# Minibinder mutations against a 4Fe-4S Wbl-type domain-containing protein from Corynebacterium

Target sequence: MTWAARARCGGDPRPWDLDTYRTRGDAETACRLVCRGCPVIADCATDAADAGDAYVIRAGVCLWPGTAAGRQRPEDTRRLHSIAHQHRQDT

Starting binder sequence: SKELVEKALKEIDRIEKKLRKKAKKVLKLAGGDDKPLEREVNDILEYLKELREKPPTGANLPLRVKGWVKRGRAAEKAMKRLLKKAKKKAAQ

Co-folded model of the target and the binder:
């Protein structure tokens, strides 16, 4: 069974879409909440860093792009790896 | 699904074609004398290569595919802005 089948975001995608929120403040509040209780945060964080995701919430991180071209911010990549390391014990 | 990613890859292919045409125009206008502009062009081209090599998988695939295509469109728009800059410099 893949980790993706266990993720909390498999249903309605809107809570994890940054376009859903009217302000960055609302999006940042959502980032602290929408991934709570997800059993696969470490896998999600690793996958998001590897993929260079942007415009979405992954592993509790609001992934606003860092450049006009859409590139993931280096600090977000580092934060995702840190989150993955912290949650590696959640197996 | 695989169909969703495959359809998005076709959109990414369309975007890449347009982006590469613009990149050629920027470099021609730069004439080899604008190394910072050349580096900006190459950075966007490398980013597009990275993006194509890592199609989304896993959780919340429709949203991640949407974001993936949005990243591609943003890269094309960034190249369009570089083309506008290059044309303006050439006109001076």
């Amino acid at each position: 069974m893949t980790w993706a089948a266990r993720a909390r975001c498999g249903g309605d995608p809107r809570p994890w879409d940054l376009d859903t929120y009217r302000t960055r403040g609302d999006a940042e509040t959502a980032c602290r909440l929408v991934c709570r209780g997800c059993p696969v945060i470490a896998d999600c964080a690793t996958d998001a860093a590897d993929a260079g995701d942007a415009y979405v919430i992954r592993a509790g991180v609001c992934l606003w792009p860092g450049t006009a071209a859409g590139r993931q911010r280096p600090e977000d990549t580092r934060r995702l790896h840190s989150i993955a390391h912290q949650h590696r014990q959640d197996t | 699904s695989k169909e969703l990613v495959e359809k998005a890859l076709k959109e990414i292919d369309r975007i890449e074609k347009k982006l590469r045409k613009k990149a050629k125009k920027v470099l021609k206008l730069a004439g080899g004398d604008d190394k910072p502009l050349e580096r900006e062009v190459n950075d966007i081209l490398e980013y597009l290569k990275e993006l194509r090599e890592k199609p989304p998988t896993g959780a919340n695939l429709p949203l991640r595919v949407k974001g993936w295509v949005k990243r591609g469109r943003a890269a094309e728009k960034a190249m369009k802005r570089l083309l506008k800059k290059a044309k303006k410099k050439a006109a001076q």

All structures and binding effects described here were computed, and none was measured.

## p.Arg71Ile + p.Ala78Gly

This mutant was predicted to be damaging. In binder helix 3, Arg71 had hydrogen-bonded to the backbone of target Ala51 and Gly52. Isoleucine, which has no side-chain donor, kept only the packing on target Ala54 and Tyr55. Further along the helix, glycine gave up Ala78's contact with target Ala68 and Ala69. Binder Tyr47 and Glu50 also lost interactions, so the cost may have been spread widely. The starting design remained the parent sequence.

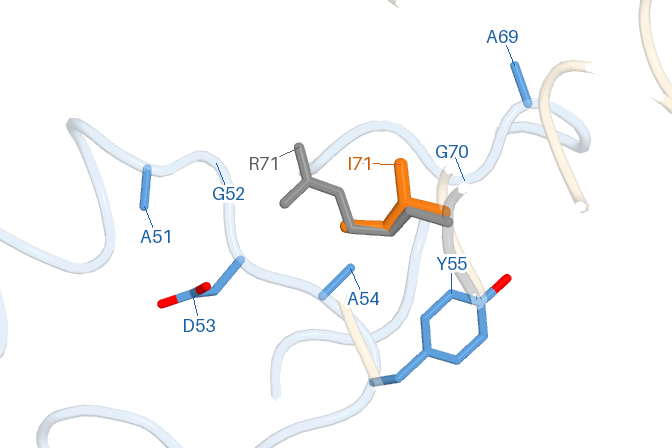
Binder p.Arg71Ile near target Ala51, Gly52, Ala54 and Tyr55, with the old side chain gray, the new one orange and target residues blue. These views use one predicted model apiece and draw its polar contacts as dashes; the description keeps to bonds found in a majority of the models.

## p.Lys28Ser + p.Tyr47Arg

These mutations were expected to reduce affinity and were dropped. Binder position 28, in helix 1, had no lasting target contact with either side chain. Tyr47, in helix 2, had lain against target Ala69, Gly70 and Arg71, hydrogen-bonding to the Gly70 backbone. Arginine lost that bond and brought a positive charge close to target Arg71, making repulsion a plausible explanation.

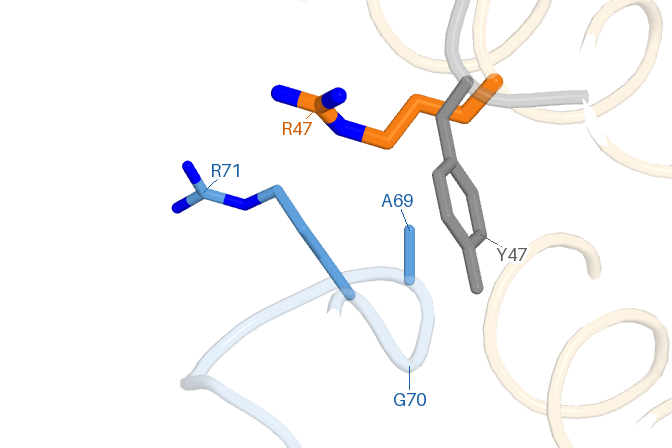
Binder p.Tyr47Arg with target Ala69, Gly70 and Arg71.

## p.Lys70Trp + p.Ala75Val

Severe damage was predicted for this helix 3 pair, which was discarded. Binder Lys70 had formed a salt bridge with target Asp19 and rested on target Tyr55, while binder Ala75 shared a backbone hydrogen bond with target Ala69. The mutant could not be placed reliably on the target. Lost charge or added bulk might have been responsible, but neither could be confirmed.

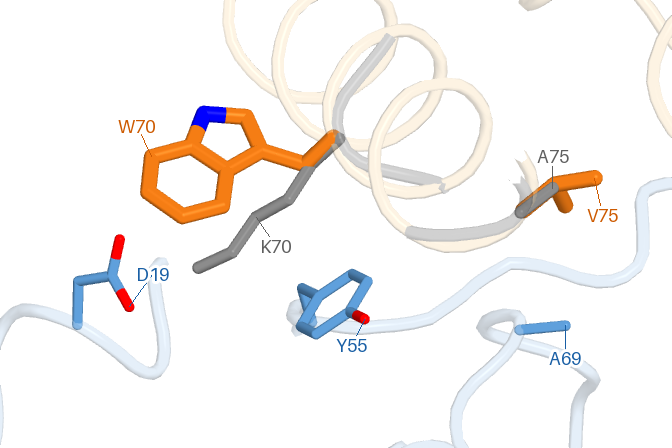
Binder p.Lys70Trp + p.Ala75Val laid onto the parent's pose, with target Asp19, Tyr55 and Ala69.

## p.Lys70Ile + p.Ala74Glu

The prediction for this mutant was damaging, so the parent sequence stood. Binder Ile70 still packed on target Tyr55 but could not pair with target Asp19. One turn along helix 3, Glu74 touched target Ala69 as alanine had, although binder Ala75 lost its backbone bond to that residue. The missing salt bridge was a likely contributor.

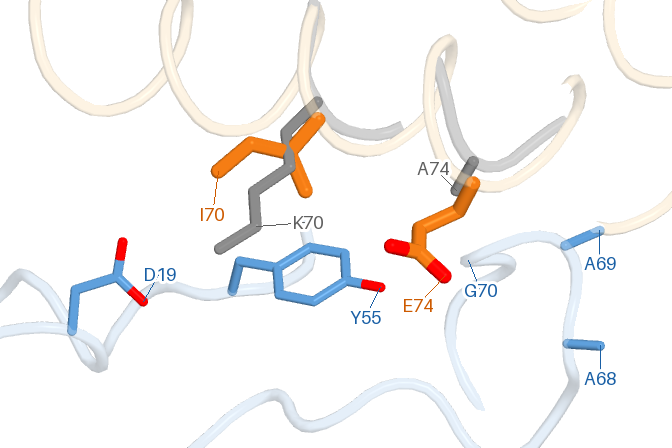
Binder p.Lys70Ile + p.Ala74Glu with target Asp19, Tyr55 and Ala69.

## p.Asn60Gly + p.Ala78Ser

Affinity was expected to fall, and neither mutation was kept. Asn60, in the binder loop before helix 3, had packed on target Cys9 and Pro13, whereas glycine only grazed Cys9. Binder Ser78 added hydrogen bonds to the backbone of target Ala68 and Ala69. Any benefit from them was apparently outweighed, perhaps by lost packing and a more flexible loop.

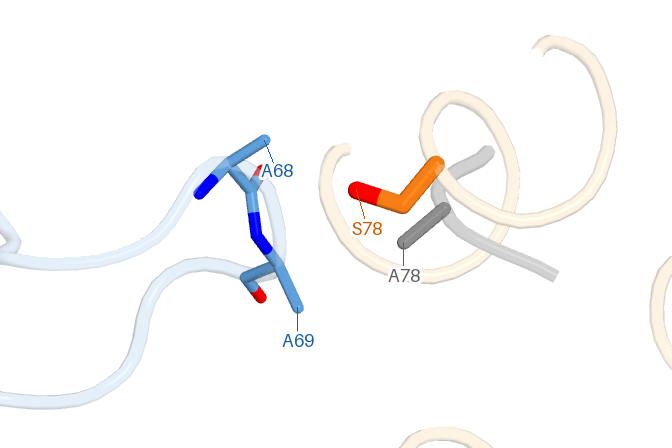
Binder p.Ala78Ser with target Ala68 and Ala69.

## p.Ile44Val + p.Tyr47Met + p.Ala74Pro

This combination was predicted to be highly damaging and was rejected. Binder Ile44, in helix 2, had only brushed target Ala69, while Tyr47 and Ala74 had packed against it. No trustworthy model of the mutant complex emerged. Proline lacks a backbone NH and could have disrupted helix 3, though its effect was not isolated.

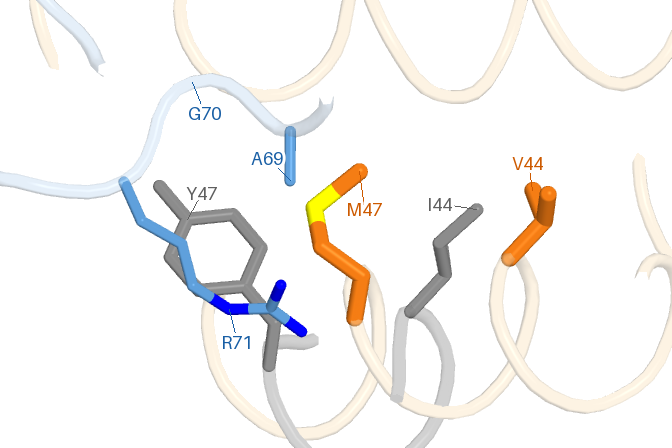
Binder p.Ile44Val + p.Tyr47Met with target Ala69, Gly70 and Arg71.

## p.Asp43Lys + p.Tyr47Phe

Both mutations together were predicted to be tolerated, leaving the parent sequence in place. Binder position 43, in helix 2, made only glancing contact with target Arg71 with either charge. Binder Phe47 preserved the packing on target Ala69, Gly70 and Arg71 without tyrosine's hydrogen bond, suggesting that the hydroxyl was dispensable.

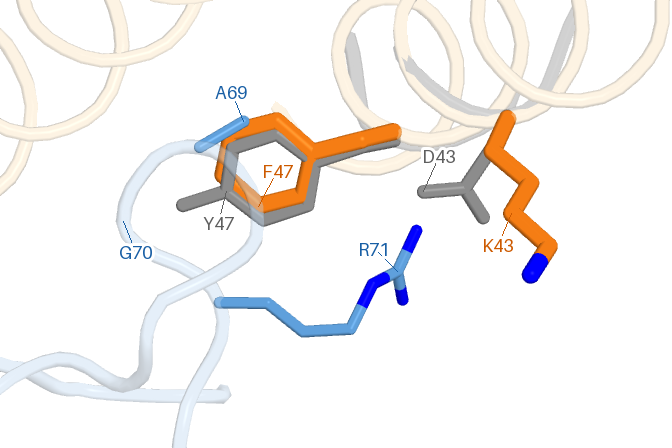
Binder p.Asp43Lys + p.Tyr47Phe with target Ala69, Gly70 and Arg71.

## p.Asp43Leu + p.Leu63Val + p.Ala78Leu

This mutant was expected to leave affinity about the same and was not adopted. Binder Leu63, in helix 3, had packed on target Trp16, Asp17 and Val56. The shorter valine exchanged Trp16 for target Pro13, and binder Pro62 also reached Pro13. Binder Leu78 kept alanine's partners, while Leu43 made no lasting contact. The hydrophobic patch seemed able to accommodate a smaller aliphatic residue.

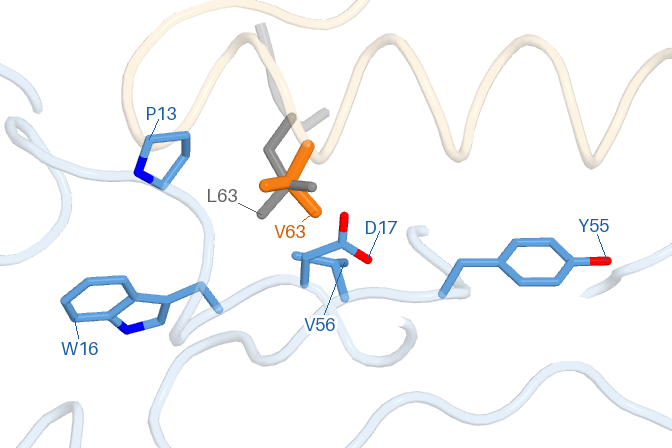
Binder p.Leu63Val with target Pro13, Trp16, Asp17 and Val56.

## p.Leu63Tyr + p.Ala78Leu

A reduction in affinity was expected here, and the parent sequence was retained. Binder Tyr63 kept leucine's partners, added target Pro13 and Arg58, and hydrogen-bonded to the target Ile57 backbone. However, binder Leu78 lost contact with target Ala68, and binder Ala75 lost its backbone bond. Since Leu78 had appeared in a tolerated mutant, the bulky ring was the likelier cause, despite its extra contacts.

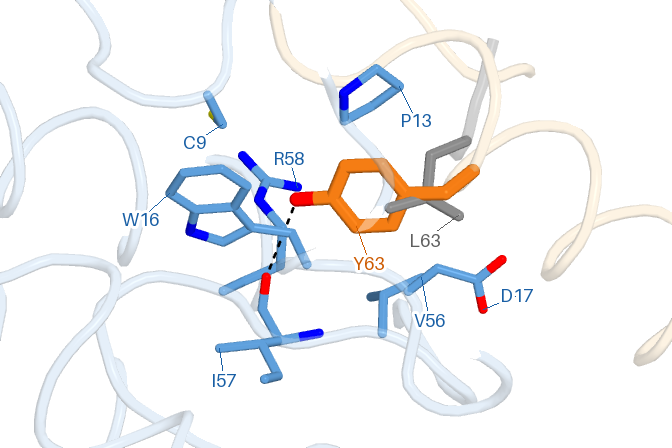
Binder p.Leu63Tyr with target Pro13, Trp16, Asp17, Val56, Ile57 and Arg58.

## p.Tyr47Asn + p.Arg64Lys

The pair was predicted to be tolerated, without displacing the parent sequence. Binder Asn47 packed less broadly than tyrosine but touched target Arg71 and hydrogen-bonded to the target Ala69 backbone. In helix 3, Lys64 reproduced arginine's mixed situation: salt bridges with target Asp47 and Asp53, alongside a like charge on target Arg58.

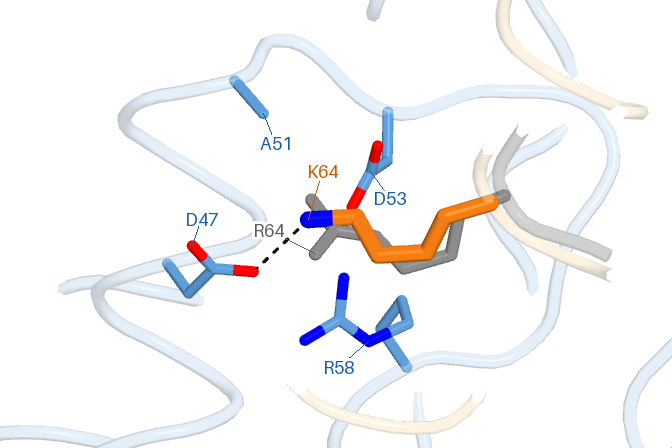
Binder p.Arg64Lys with target Asp47, Asp53 and Arg58.

## p.Gly58Glu + p.Arg71His

These mutations were expected to reduce affinity sharply and were abandoned. Binder Gly58, in the loop, had lightly touched target Ala4, and binder Arg71 had bonded to the backbone of target Ala51 and Gly52. The mutant's position on the target was too uncertain to interpret. Histidine might have lacked the necessary reach, or the loop might have needed glycine's flexibility.

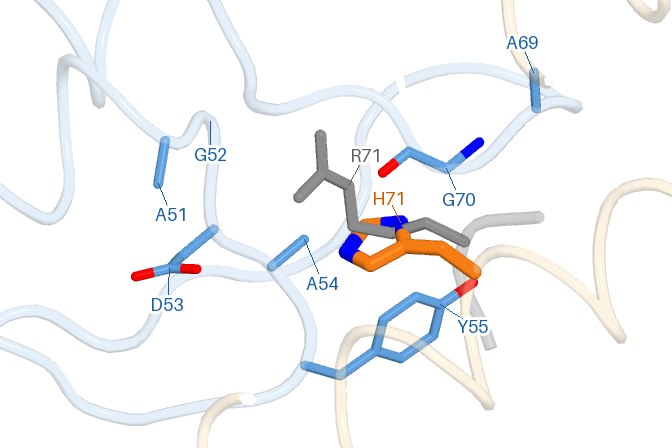
Binder p.Arg71His with target Ala51, Gly52, Ala54 and Tyr55.

## p.Lys66Asn + p.Ala74Phe

This helix 3 mutant was predicted to be damaging and went no further. Binder Lys66 had formed salt bridges with target Asp17 and Asp19. Asparagine only hydrogen-bonded to Asp17, although binder Lys70 gained a bridge to it. Binder Phe74 spread across target Tyr55 and Thr67 through Gly70, while binder Ala75 and Ala78 lost interactions with target Ala69. Lost charge and crowding were both plausible causes.

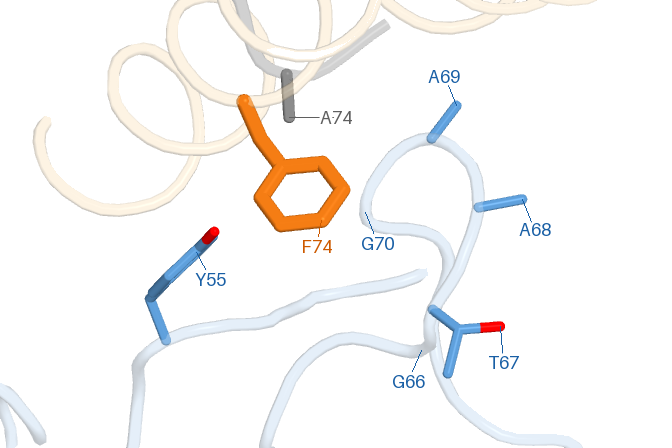
Binder p.Ala74Phe with target Tyr55, Thr67, Ala68, Ala69 and Gly70.

## p.Tyr47His + p.Arg64Asp

This mutant was predicted to be advantageous and became the parent sequence. Binder His47 packed on target Ala69 and Arg71, hydrogen-bonding to the backbone of Ala69 instead of Gly70. Binder Asp64 made no steady target contact, giving up the salt bridges but also removing the positive charge beside target Arg58.

Elsewhere, binder Arg71 gained a salt bridge with target Asp53, and binder Asn60 traded packing on target Cys9 for a bond to the target Gly11 backbone. Relieved repulsion may have helped, but neither mutation was tested alone.

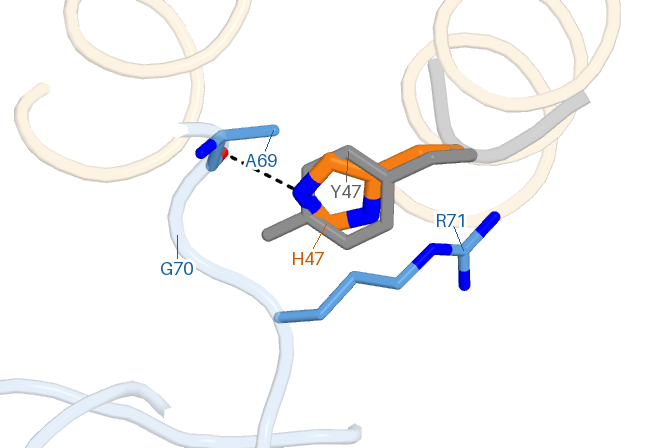
Binder p.Tyr47His with target Ala69, Gly70 and Arg71.

## p.Lys18Val + p.Glu50His + p.Leu51Ile

Enhanced affinity was expected, and all three mutations were carried forward. In binder helix 2, Glu50 had formed a salt bridge with target Arg71. Histidine instead packed on target Ala51 and hydrogen-bonded to the target Asp50 backbone, as binder Lys54 ceased to do so. Binder positions 18 (helix 1) and 51 (helix 2) made no lasting target contacts. His50 offered the most visible explanation, although the others could have acted through the fold.

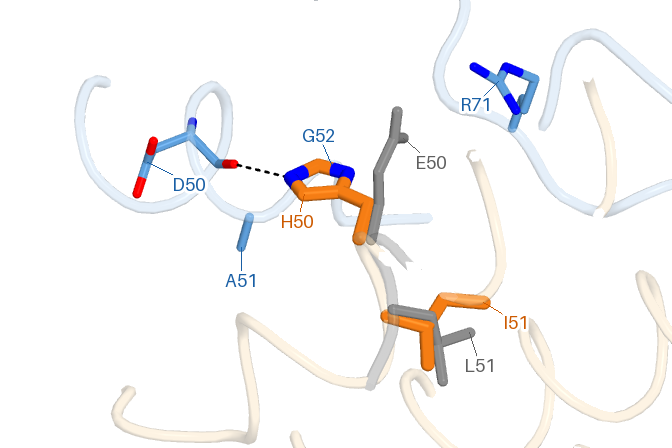
Binder p.Glu50His + p.Leu51Ile with target Asp50, Ala51 and Arg71.

## p.Pro36Glu + p.Thr57Ser

Little change in affinity was expected, and the parent sequence stayed. Binder position 36, in helix 2, had no steady target contact before or after. In the loop, Thr57 had only skimmed target Ala4 and Asp47, whereas serine hydrogen-bonded to that aspartate. The new bond brought no evident net gain in this pairing.

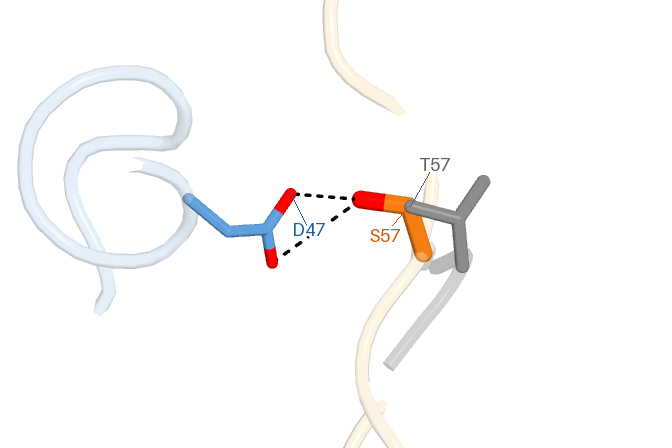
Binder p.Thr57Ser with target Asp47.

## p.Pro36Glu + p.Lys80Gln

This mutant was predicted to be tolerated and was not carried forward. Neither binder position 36 nor position 80, in helix 3, engaged the target with its old or new side chain, which was consistent with the neutral result.

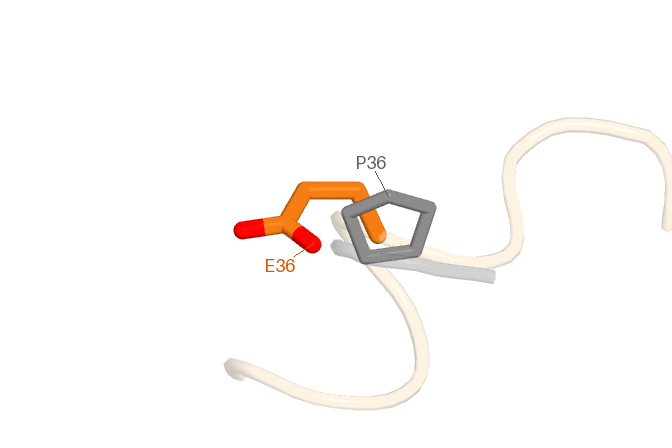
Binder p.Pro36Glu, with no target residue near enough to be drawn.

## p.Lys54Tyr + p.Lys70Tyr

The two tyrosines were predicted to be damaging and were set aside. In the binder loop, Tyr54 added target Asp50 to lysine's packing on target Ala51. Binder Tyr70 stayed against target Tyr55 but lost the salt bridge to target Asp19. Every mutant lacking Lys70 had fared worse, suggesting that its charge mattered, though each carried another mutation.

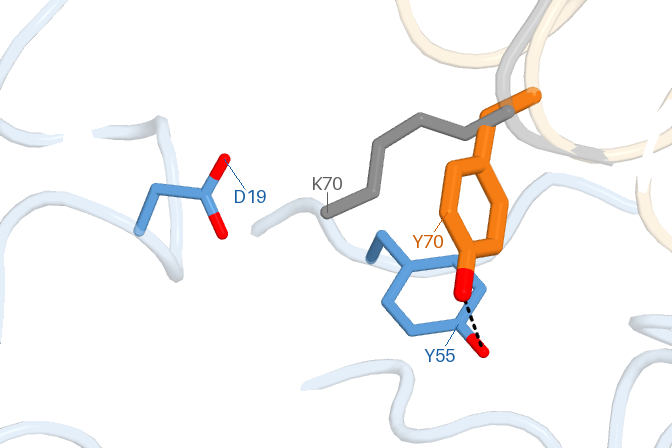
Binder p.Lys70Tyr with target Asp19 and Tyr55.

## p.Thr57Ser + p.Gly67Ala

This pair was expected to enhance affinity and became the parent sequence. Binder Ser57 again hydrogen-bonded to target Asp47. In helix 3, Ala67 kept glycine's light contact with target Ala54 and Tyr55 and also grazed Val56. Because Ser57 had been neutral alongside Glu36, the gain may have come from alanine stabilizing the helix, or from the combination.

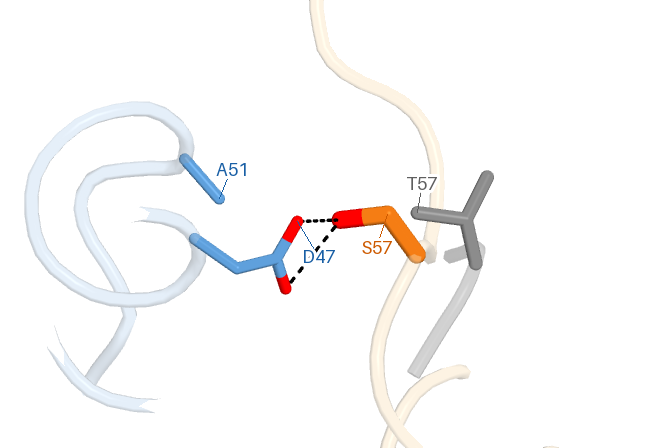
Binder p.Thr57Ser with target Asp47 and Ala51.

## The final design

The best design carried p.Lys18Val + p.Tyr47His + p.Glu50His + p.Leu51Ile + p.Thr57Ser + p.Arg64Asp + p.Gly67Ala. It was predicted to bind far better than the starting design, with a confidently modelled interface.

Final binder sequence: SKELVEKALKEIDRIEKVLRKKAKKVLKLAGGDDKPLEREVNDILEHLKHIREKPPSGANLPLDVKAWVKRGRAAEKAMKRLLKKAKKKAAQ

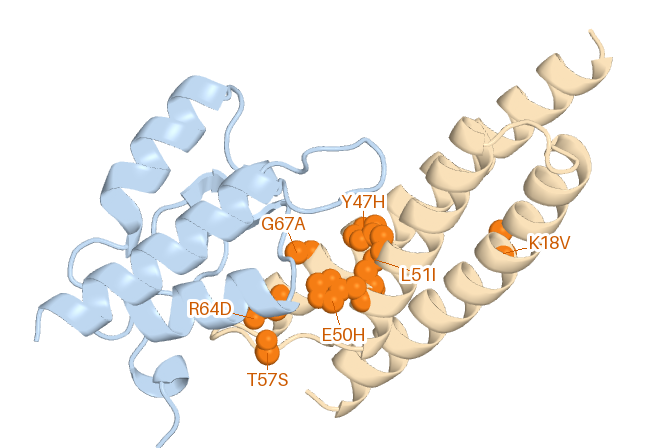
The whole final complex, with the target pale blue, the binder pale orange and side chains differing from the start as orange spheres.

## What the predictions favored

Binder helix 3 carried much of the interface. The predictions favored lysines at binder positions 66 and 70, facing target Asp17 and Asp19, and arginine at 71, reaching the backbone of target Ala51 and Gly52. A moderately sized aliphatic residue at 63 suited the patch around target Trp16 and Val56. Alanines at 67, 74 and 75 fitted close to the target, while 78 accepted alanine or, in one setting, leucine.

In binder helix 2 and the following loop, the predictions favored compact hydrogen-bonding residues: His47, His50 and Asn60 against target backbone, and Ser57 against target Asp47. The salt bridges from binder positions 50 and 64 appeared dispensable.

With the caution that mutations were always tested in groups, the predictions argued against arginine at binder position 47, removing the positive charges at 66, 70 or 71, glycine at 60 or 78, bulky rings at 63 or 74, and proline within helix 3.